The target was a bacterial DUF5615 domain-containing protein.

Target sequence: MAGPLLIDENLSPRLASAMAGFFPSSIHIRDAGLKGAADLEIWSFAQQRGFTIVTKDDDFRGLSLLRGAPPKVLWLVVGNTSTQTISRILLTRRDVIVSFIKEPNTSLLTLR

Starting nanobody, numbered sequentially along the chain: EVQLVESGGGLVQAGGSLRLSCVASGINISNHFLAWYRQPPGNERDWVATIYEEMIYYADSVKGRFTVSRDNAKNTLYLQMNSLEPEDTATYYCWDLKYDIWGQGTLVTVSS

This is the structural model for those sequences.
Amino acid sequence: MAGPLLIDENLSPRLASAMAGFFPSSIHIRDAGLKGAADLEIWSFAQQRGFTIVTKDDDFRGLSLLRGAPPKVLWLVVGNTSTQTISRILLTRRDVIVSFIKEPNTSLLTLR
Amino acid sequence: EVQLVESGGGLVQAGGSLRLSCVASGINISNHFLAWYRQPPGNERDWVATIYEEMIYYADSVKGRFTVSRDNAKNTLYLQMNSLEPEDTATYYCWDLKYDIWGQGTLVTVSS
Repeated sequence: MAGPLLIDENLSPRLASAMAGFFPSSIHIRDAGLKGAADLEIWSFAQQRGFTIVTKDDDFRGLSLLRGAPPKVLWLVVGNTSTQTISRILLTRRDVIVSFIKEPNTSLLTLR
Repeated sequence: EVQLVESGGGLVQAGGSLRLSCVASGINISNHFLAWYRQPPGNERDWVATIYEEMIYYADSVKGRFTVSRDNAKNTLYLQMNSLEPEDTATYYCWDLKYDIWGQGTLVTVSS
């Protein structure tokens, strides 16, 4: 079973709903009570709760490179793309994402 | 007005079948990310199935028993439910990711 995703503010809350059946217990940071929170606060929350952060934000990529997992970071390099298209990317790459989440000693996965 | 309206729910004995319909109005759903969810009495809403383009996914609990399909000419999403079990008792909802709209739900009751 794949671990839960924490969907960053720059992605739609609808993405959490769209992914709920594939990554159980996934939530958007708004629903975690973290709207407007500093990046390090979100980082600590994800670490403590076992989330993988899903983001388009370079700052979480930077934190991942500096600190390593946990938490793991799934970095989407997709530009200004619809939530439906992002959902398709995540669904078609689901097995890669699951393997990444489970793999010890990996910290960052980039998807295009 | 943009609407999703579910129908086809009812009382059925265990082992029976039902076909649910979700008719869309005010939008064309032919290329949308669409999903069925269900909410058992007193419980949270659970994902059942997703259809988007050629991709179709099912929750493990319904795989092999439920089939999702779409009739573009009727602007309608279907859920064929076979081999129904009492644990399938729930209000069933359709959801359109693009517009983030839910139908009103249709109640399915499966008796022992």

Every structure and binding outcome here was predicted by computer, and none was measured in the lab.

## Trial 1: Tyr52→His and Leu97→Asn

With Tyr52→His and Leu97→Asn, the binder was predicted to perform far worse than the starting design. Tyr52, in the binder's CDR2 loop, had rested against the target's Gln84 and Arg88. Leu97, in CDR3, had nestled against the target's Ala18, Thr83 and Gln84 while its backbone hydrogen-bonded to Arg14.

The variant had no reliable docking position, and either swap could have been responsible. The starting sequence remained the working design.

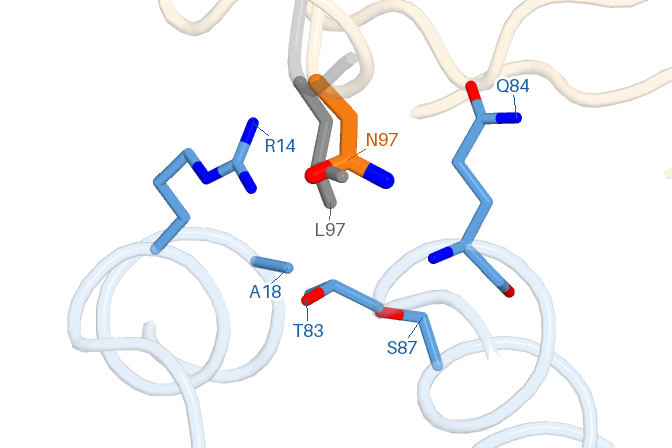
Leu97→Asn overlaid on the earlier pose, with the old side chain gray, the new one orange and target residues, including Arg14, Ala18, Thr83 and Gln84, blue. The close-ups each come from a single predicted structure, whose polar contacts are dashed; the description keeps to bonds found in a majority of the models.

## Trial 2: Met55→Glu

The Met55→Glu variant was predicted to bind far worse. Met55, in CDR2, had lain against the target's Arg88, and with glutamate there the binder found no convincing pose. An acid beside an arginine sounds attractive, but arginine also has a hydrocarbon stem, which methionine's greasy side chain may have suited better.

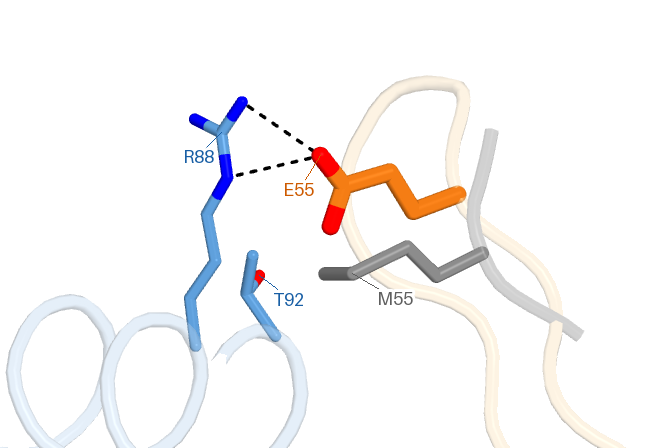
Met55→Glu beside the target's Arg88 and Thr92.

## Trial 3: Glu53→Asp

The predicted affinity of the Glu53→Asp variant came out about even with the working design. Glu53, in CDR2, had only grazed the target's Arg88, whereas the shorter aspartate formed a salt bridge with it. Exposed charge pairs compete with water, which may be why this one added so little. The swap was not kept.

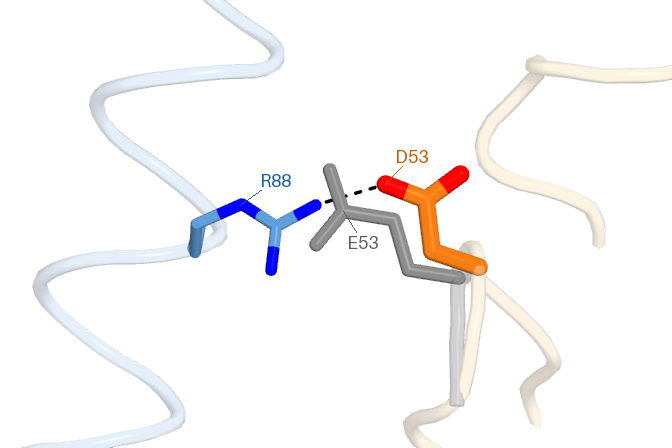
Glu53→Asp beside the target's Arg88.

## Trial 4: Leu97→Thr and Tyr99→Ile

With the CDR3 swaps Leu97→Thr and Tyr99→Ile, the modelled grip on the target was far looser, and no dependable pose emerged. Threonine is shorter and more polar than leucine, so it may have covered the target's Ala18, Thr83 and Gln84 poorly. Tyr99 had only brushed the target's Arg14, but its part in the loss could not be separated out.

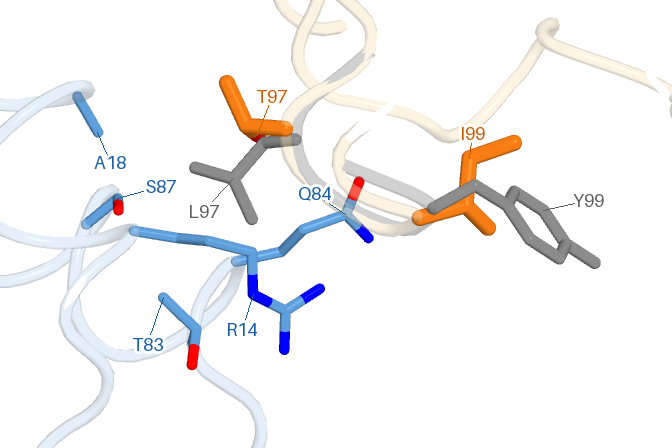
Leu97→Thr and Tyr99→Ile overlaid on the earlier pose, near the target's Arg14, Ala18, Thr83 and Gln84.

## Trial 5: Tyr52→His

Tyr52→His alone left the binder's predicted hold far looser, with its placement uncertain. This swap was therefore enough to cause a loss like that in trial 1. Histidine kept a ring but made it smaller and more polar, probably a poor match for the hydrocarbon portions of the target's Gln84 and Arg88.

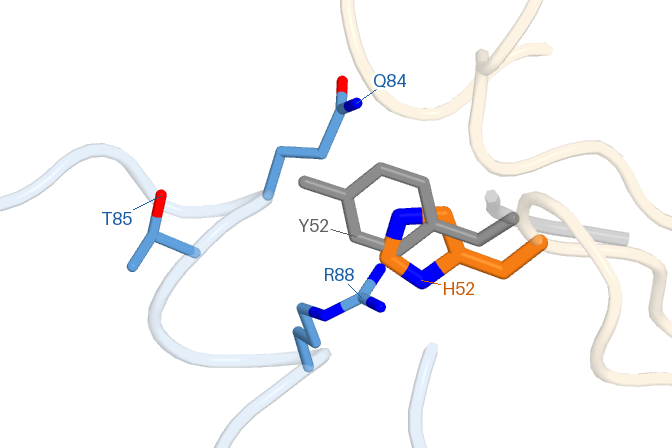
Tyr52→His beside the target's Gln84, Thr85 and Arg88.

## Trial 6: Met55→Arg and Tyr99→Trp

Following Met55→Arg and Tyr99→Trp, the complex showed severely impaired binding in the prediction and had no well-defined arrangement. The first swap put a positive charge where methionine had touched the target's positive Arg88. The second added bulk where tyrosine had skimmed the target's Arg14. Repulsion and crowding were both plausible, and the pairing left the cause open.

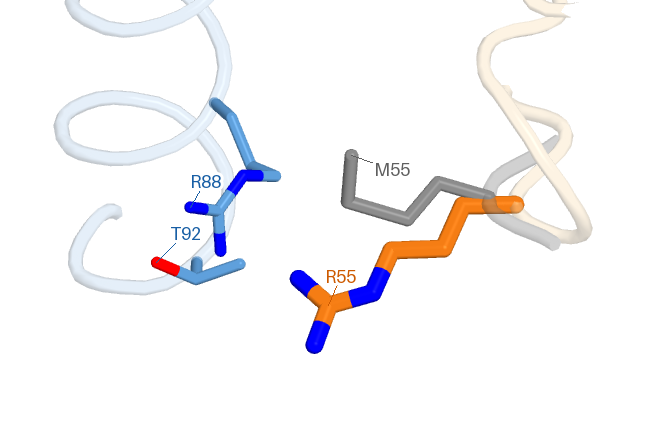
Met55→Arg overlaid on the earlier pose, near the target's Arg88 and Thr92.

## Trial 7: Leu97→Arg

With Leu97→Arg, the binder was predicted to fall far short of the working design, and it could not be docked with confidence. Leucine had offered a compact, nonpolar surface to the target's Ala18, Thr83 and Gln84. Arginine was probably too long and too polar for that spot, and it brought a like charge close to the target's Arg14.

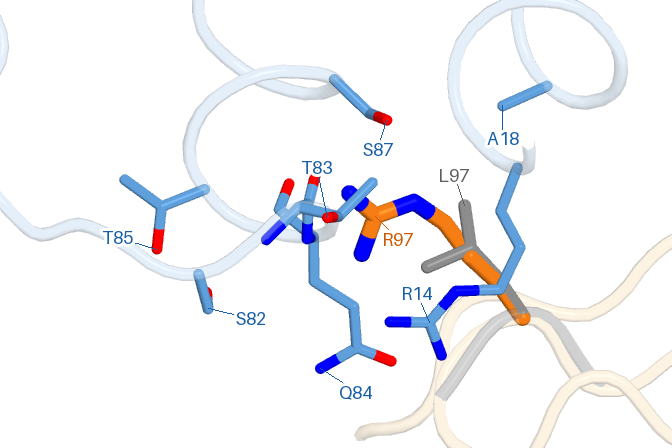
Leu97→Arg overlaid on the earlier pose, near the target's Arg14, Ala18, Thr83 and Gln84.

## Trial 8: Phe33→Leu

The Phe33→Leu variant was predicted to bind about as well as the working design. Phe33, in CDR1, had spread across the target's Ala18, Gln84, Ser87 and Leu91. Leucine gave up that packing but retained the backbone hydrogen bond to Gln84.

The contacts did not explain why so much packing could go at so little cost, though the backbone bond may have mattered more than the ring. Phe33 stayed.

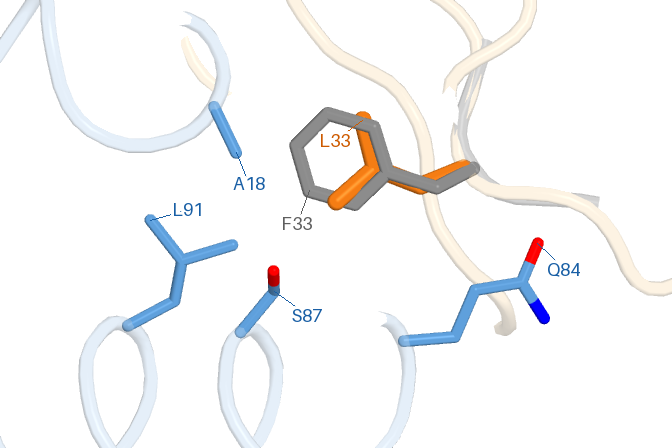
Phe33→Leu beside the target's Ala18, Gln84, Ser87 and Leu91.

## Trial 9: Asp100→Glu

The computed affinity of the Asp100→Glu variant came out far behind. Asp100, in CDR3, had sat against the target's Arg14. Glutamate preserved the charge and added just one methylene group, yet the binder no longer settled into a credible pose. That suggested that reach or loop shape mattered here, and that charge alone was not enough.

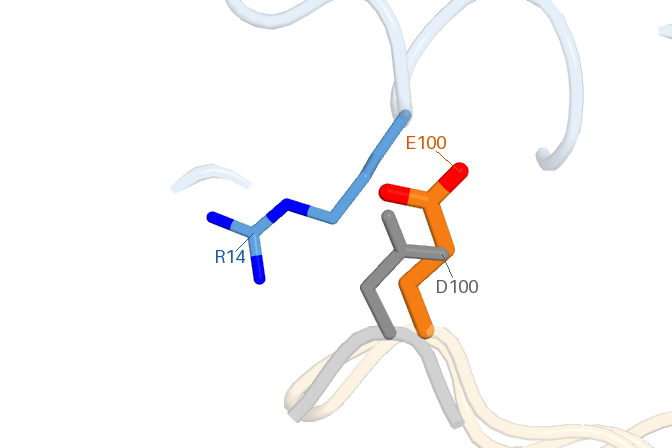
Asp100→Glu beside the target's Arg14.

## Trial 10: Tyr52→Gln and Asp100→Gln

With Tyr52→Gln and Asp100→Gln, the predicted grip was far looser, and the binder's position was unresolved. One glutamine replaced the ring lying on the target's Gln84 and Arg88 with a flexible, polar chain. The other removed the negative charge beside the target's Arg14. Both positions had already proved sensitive, so neither swap could be singled out.

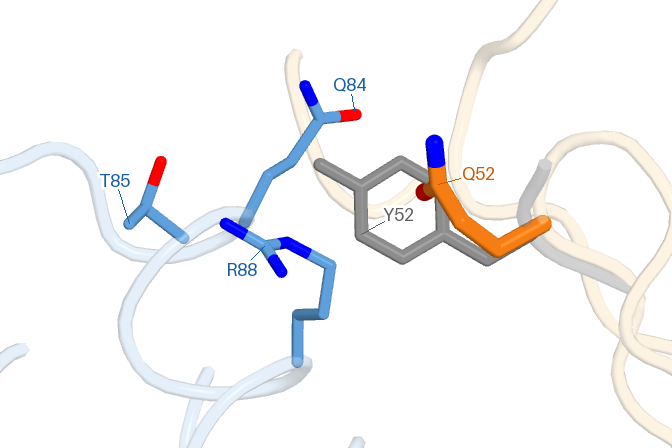
Tyr52→Gln overlaid on the earlier pose, near the target's Gln84, Thr85 and Arg88.

## Trial 11: Tyr52→Asn

Tyr52→Asn left the modelled hold far looser than the working design's, with no trustworthy pose. Asparagine is short and polar, with little hydrocarbon to lay against the target's Gln84 and Arg88. As with histidine, the likely problem was the loss of nonpolar surface, even though both target residues have polar tips.

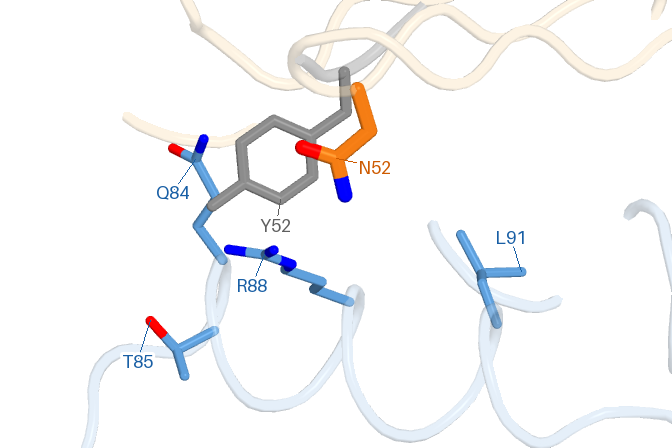
Tyr52→Asn near the target's Gln84, Thr85, Arg88 and Leu91.

## Trial 12: Glu53→Trp

Following Glu53→Trp, predicted binding was badly impaired, and the binder could not be placed reliably. Glutamate's slight contact with the target's Arg88 hardly accounted for so large a loss. Since aspartate had been tolerated, the position may have needed a negative charge near that arginine, or simply lacked room for a bulky double ring.

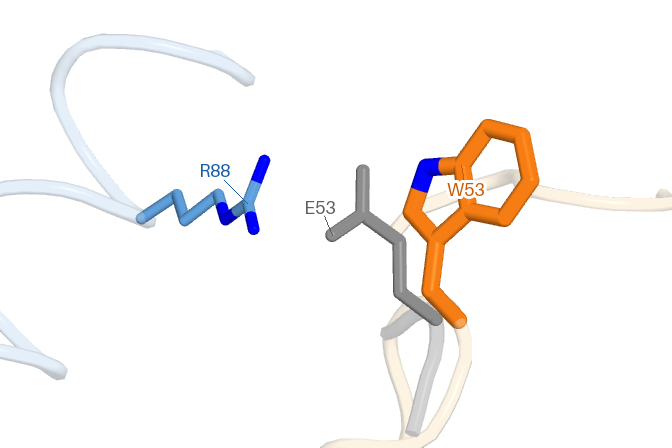
Glu53→Trp beside the target's Arg88.

## Trial 13: Asp100→Lys

With Asp100→Lys, the binder was predicted to do far worse than the working design, and its docking became uncertain. The swap reversed the charge next to the target's Arg14, so repulsion was a natural suspect. Lysine is also longer than aspartate, and the glutamate result had suggested that extra length alone could hurt.

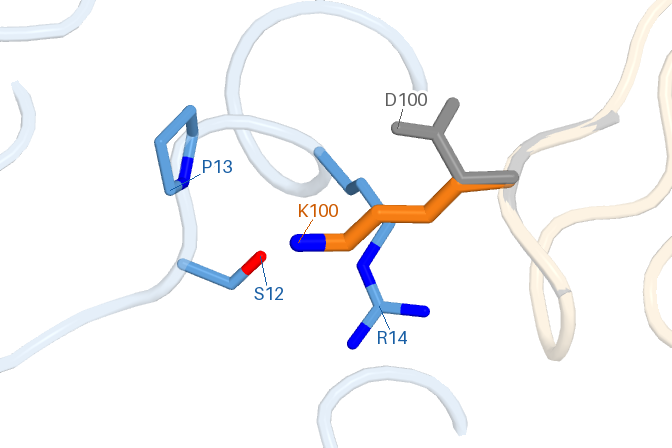
Asp100→Lys overlaid on the earlier pose, near the target's Ser12, Pro13 and Arg14.

## Trial 14: Leu97→Asn

On its own, Leu97→Asn was predicted to bind the target far worse, again without a clear pose. Each half of trial 1 was thus damaging by itself. Asparagine is close to leucine in shape but polar, which pointed to hydrophobic packing against the target's Ala18, Thr83 and Gln84 as leucine's likely contribution.

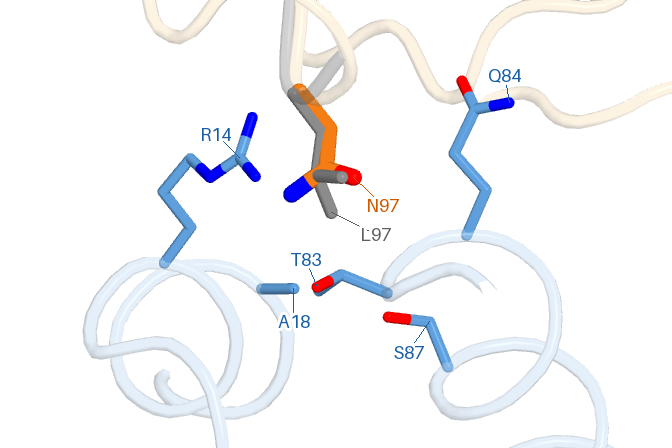
Leu97→Asn overlaid on the earlier pose, near the target's Arg14, Ala18, Thr83 and Gln84.

## Trial 15: His32→Arg

The predicted affinity of the His32→Arg variant came out behind, though less drastically than in the earlier losses. His32, in CDR1, had made only glancing contact with the target's Gln84, and the variant lacked a firm pose. That contact explained little, but more positive charge may have been unwelcome near a surface bearing Arg14 and Arg88.

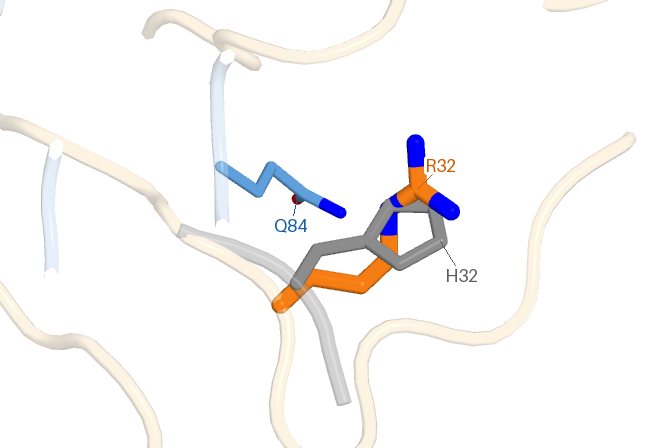
His32→Arg beside the target's Gln84.

## Trial 16: Tyr57→Trp and Lys98→Glu

With Tyr57→Trp and Lys98→Glu, the predicted grip was tighter than before. In CDR2, Tyr57 had leaned on the target's Phe22 and Leu91, while tryptophan in this model leaned only on Leu91. In CDR3, residue 98 kept its backbone hydrogen bond to the target's Arg14.

No added contact at either position explained the gain. Trading a positive charge for a negative one near Arg14 may have helped, but the trial could not divide the credit. Both swaps entered the working design.

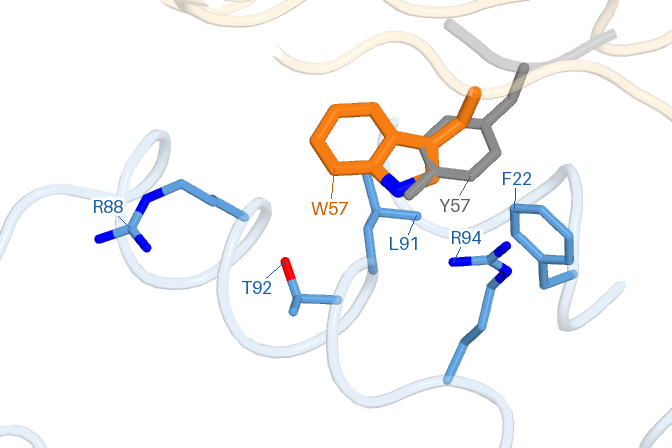
Tyr57→Trp near the target's Phe22, Arg88, Leu91 and Thr92.

## Trial 17: Tyr52→Leu

Tyr52→Leu left the predicted hold tighter than that of the updated working design. Leucine packed against the target's Gln84 and Arg88, just as tyrosine had. Contacts also appeared elsewhere: the binder's Asn31 made a backbone hydrogen bond to Gln84, its Thr50 met the target's Phe22, and its Glu53 formed a salt bridge with Arg88.

Unlike histidine and asparagine, leucine trimmed the side chain while keeping it nonpolar, which may have let the neighboring residues settle closer. The swap was carried forward.

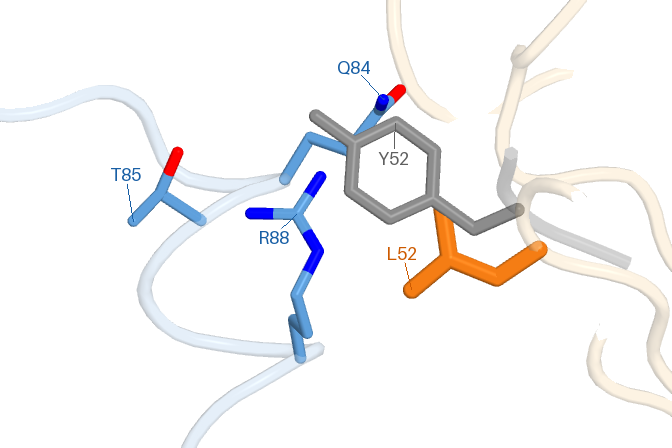
Tyr52→Leu beside the target's Gln84, Thr85 and Arg88.

## Trial 18: Ile56→Leu

Following Ile56→Leu, predicted binding was essentially unchanged. Neither side chain at this CDR2 position made lasting contact with the target, so exchanging similar hydrophobic residues presumably mattered little. The binder's Thr50 lost touch with the target's Phe22 at no evident cost. Ile56 stayed.

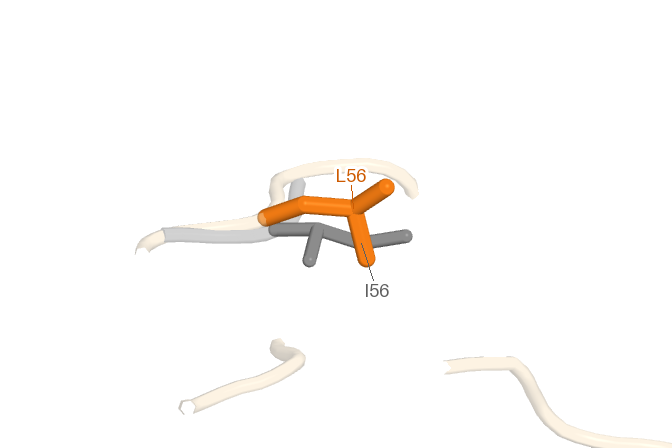
Ile56→Leu, with no target residue close enough to be drawn.

## Trial 19: Trp57→Tyr

With Trp57→Tyr, the binder was predicted to perform about like the working design. In that design Trp57 reached both Phe22 and Leu91 on the target, and tyrosine did the same. Elsewhere, the binder's Phe33 lost contact with Leu91, and its Met55 with the target's Thr92.

Either ring therefore seemed adequate. This hinted that Lys98→Glu had driven the gain in trial 16, although the comparison now included Leu52. Trp57 was retained.

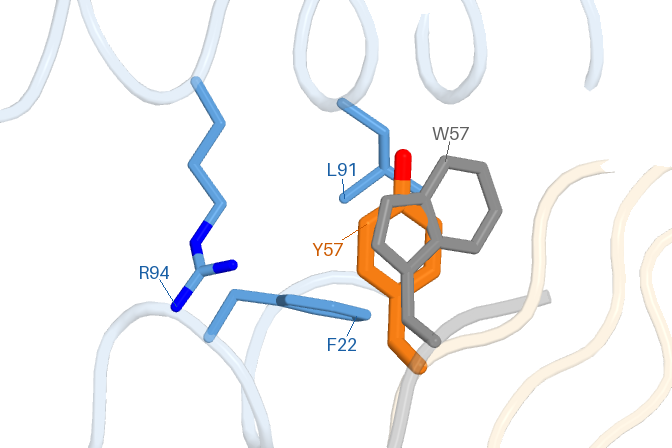
Trp57→Tyr near the target's Phe22, Leu91 and Arg94.

## What the predictions favored

The best design came from trial 17 and carried Tyr52→Leu, Tyr57→Trp and Lys98→Glu. It was predicted to bind far better than the starting nanobody, with moderate confidence in the modelled interface.

Final sequence: EVQLVESGGGLVQAGGSLRLSCVASGINISNHFLAWYRQPPGNERDWVATILEEMIWYADSVKGRFTVSRDNAKNTLYLQMNSLEPEDTATYYCWDLEYDIWGQGTLVTVSS

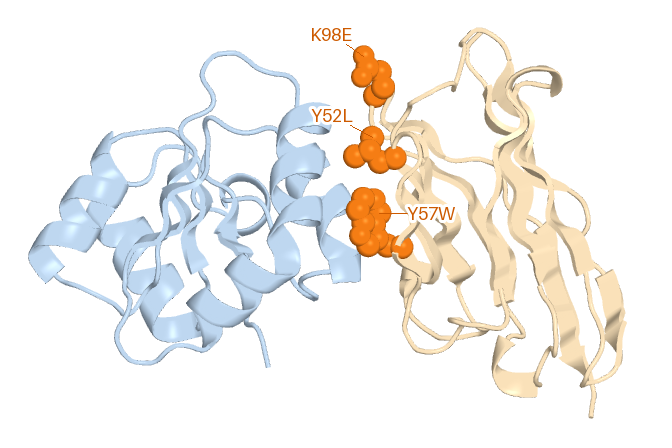
The whole final complex, with the target pale blue, the binder pale orange and the side chains that differ from the start as orange spheres.

The predictions favored a binder that laid nonpolar side chains across the target's helices and kept acids near its arginines. Leucine was the preferred residue at binder position 52, against the target's Gln84 and Arg88, and at 97, against Arg14, Thr83 and Gln84. Methionine suited position 55, on Arg88 and Thr92, and either tyrosine or tryptophan suited 57, over Phe22 and Leu91. Position 33 accepted phenylalanine or leucine, with its backbone bonded to Gln84. The binder's Tyr37, Trp47 and Trp95 covered the target's stretch from Ser17 to Phe22, but were never varied.

Near the target's Arg88, either acid served at binder position 53. Near Arg14, the models favored aspartate specifically at 100 and, less certainly, glutamate at 98. They argued against polar or charged replacements at 52, 55 and 97, tryptophan at 53, a longer side chain at 100, and added positive charge facing this surface.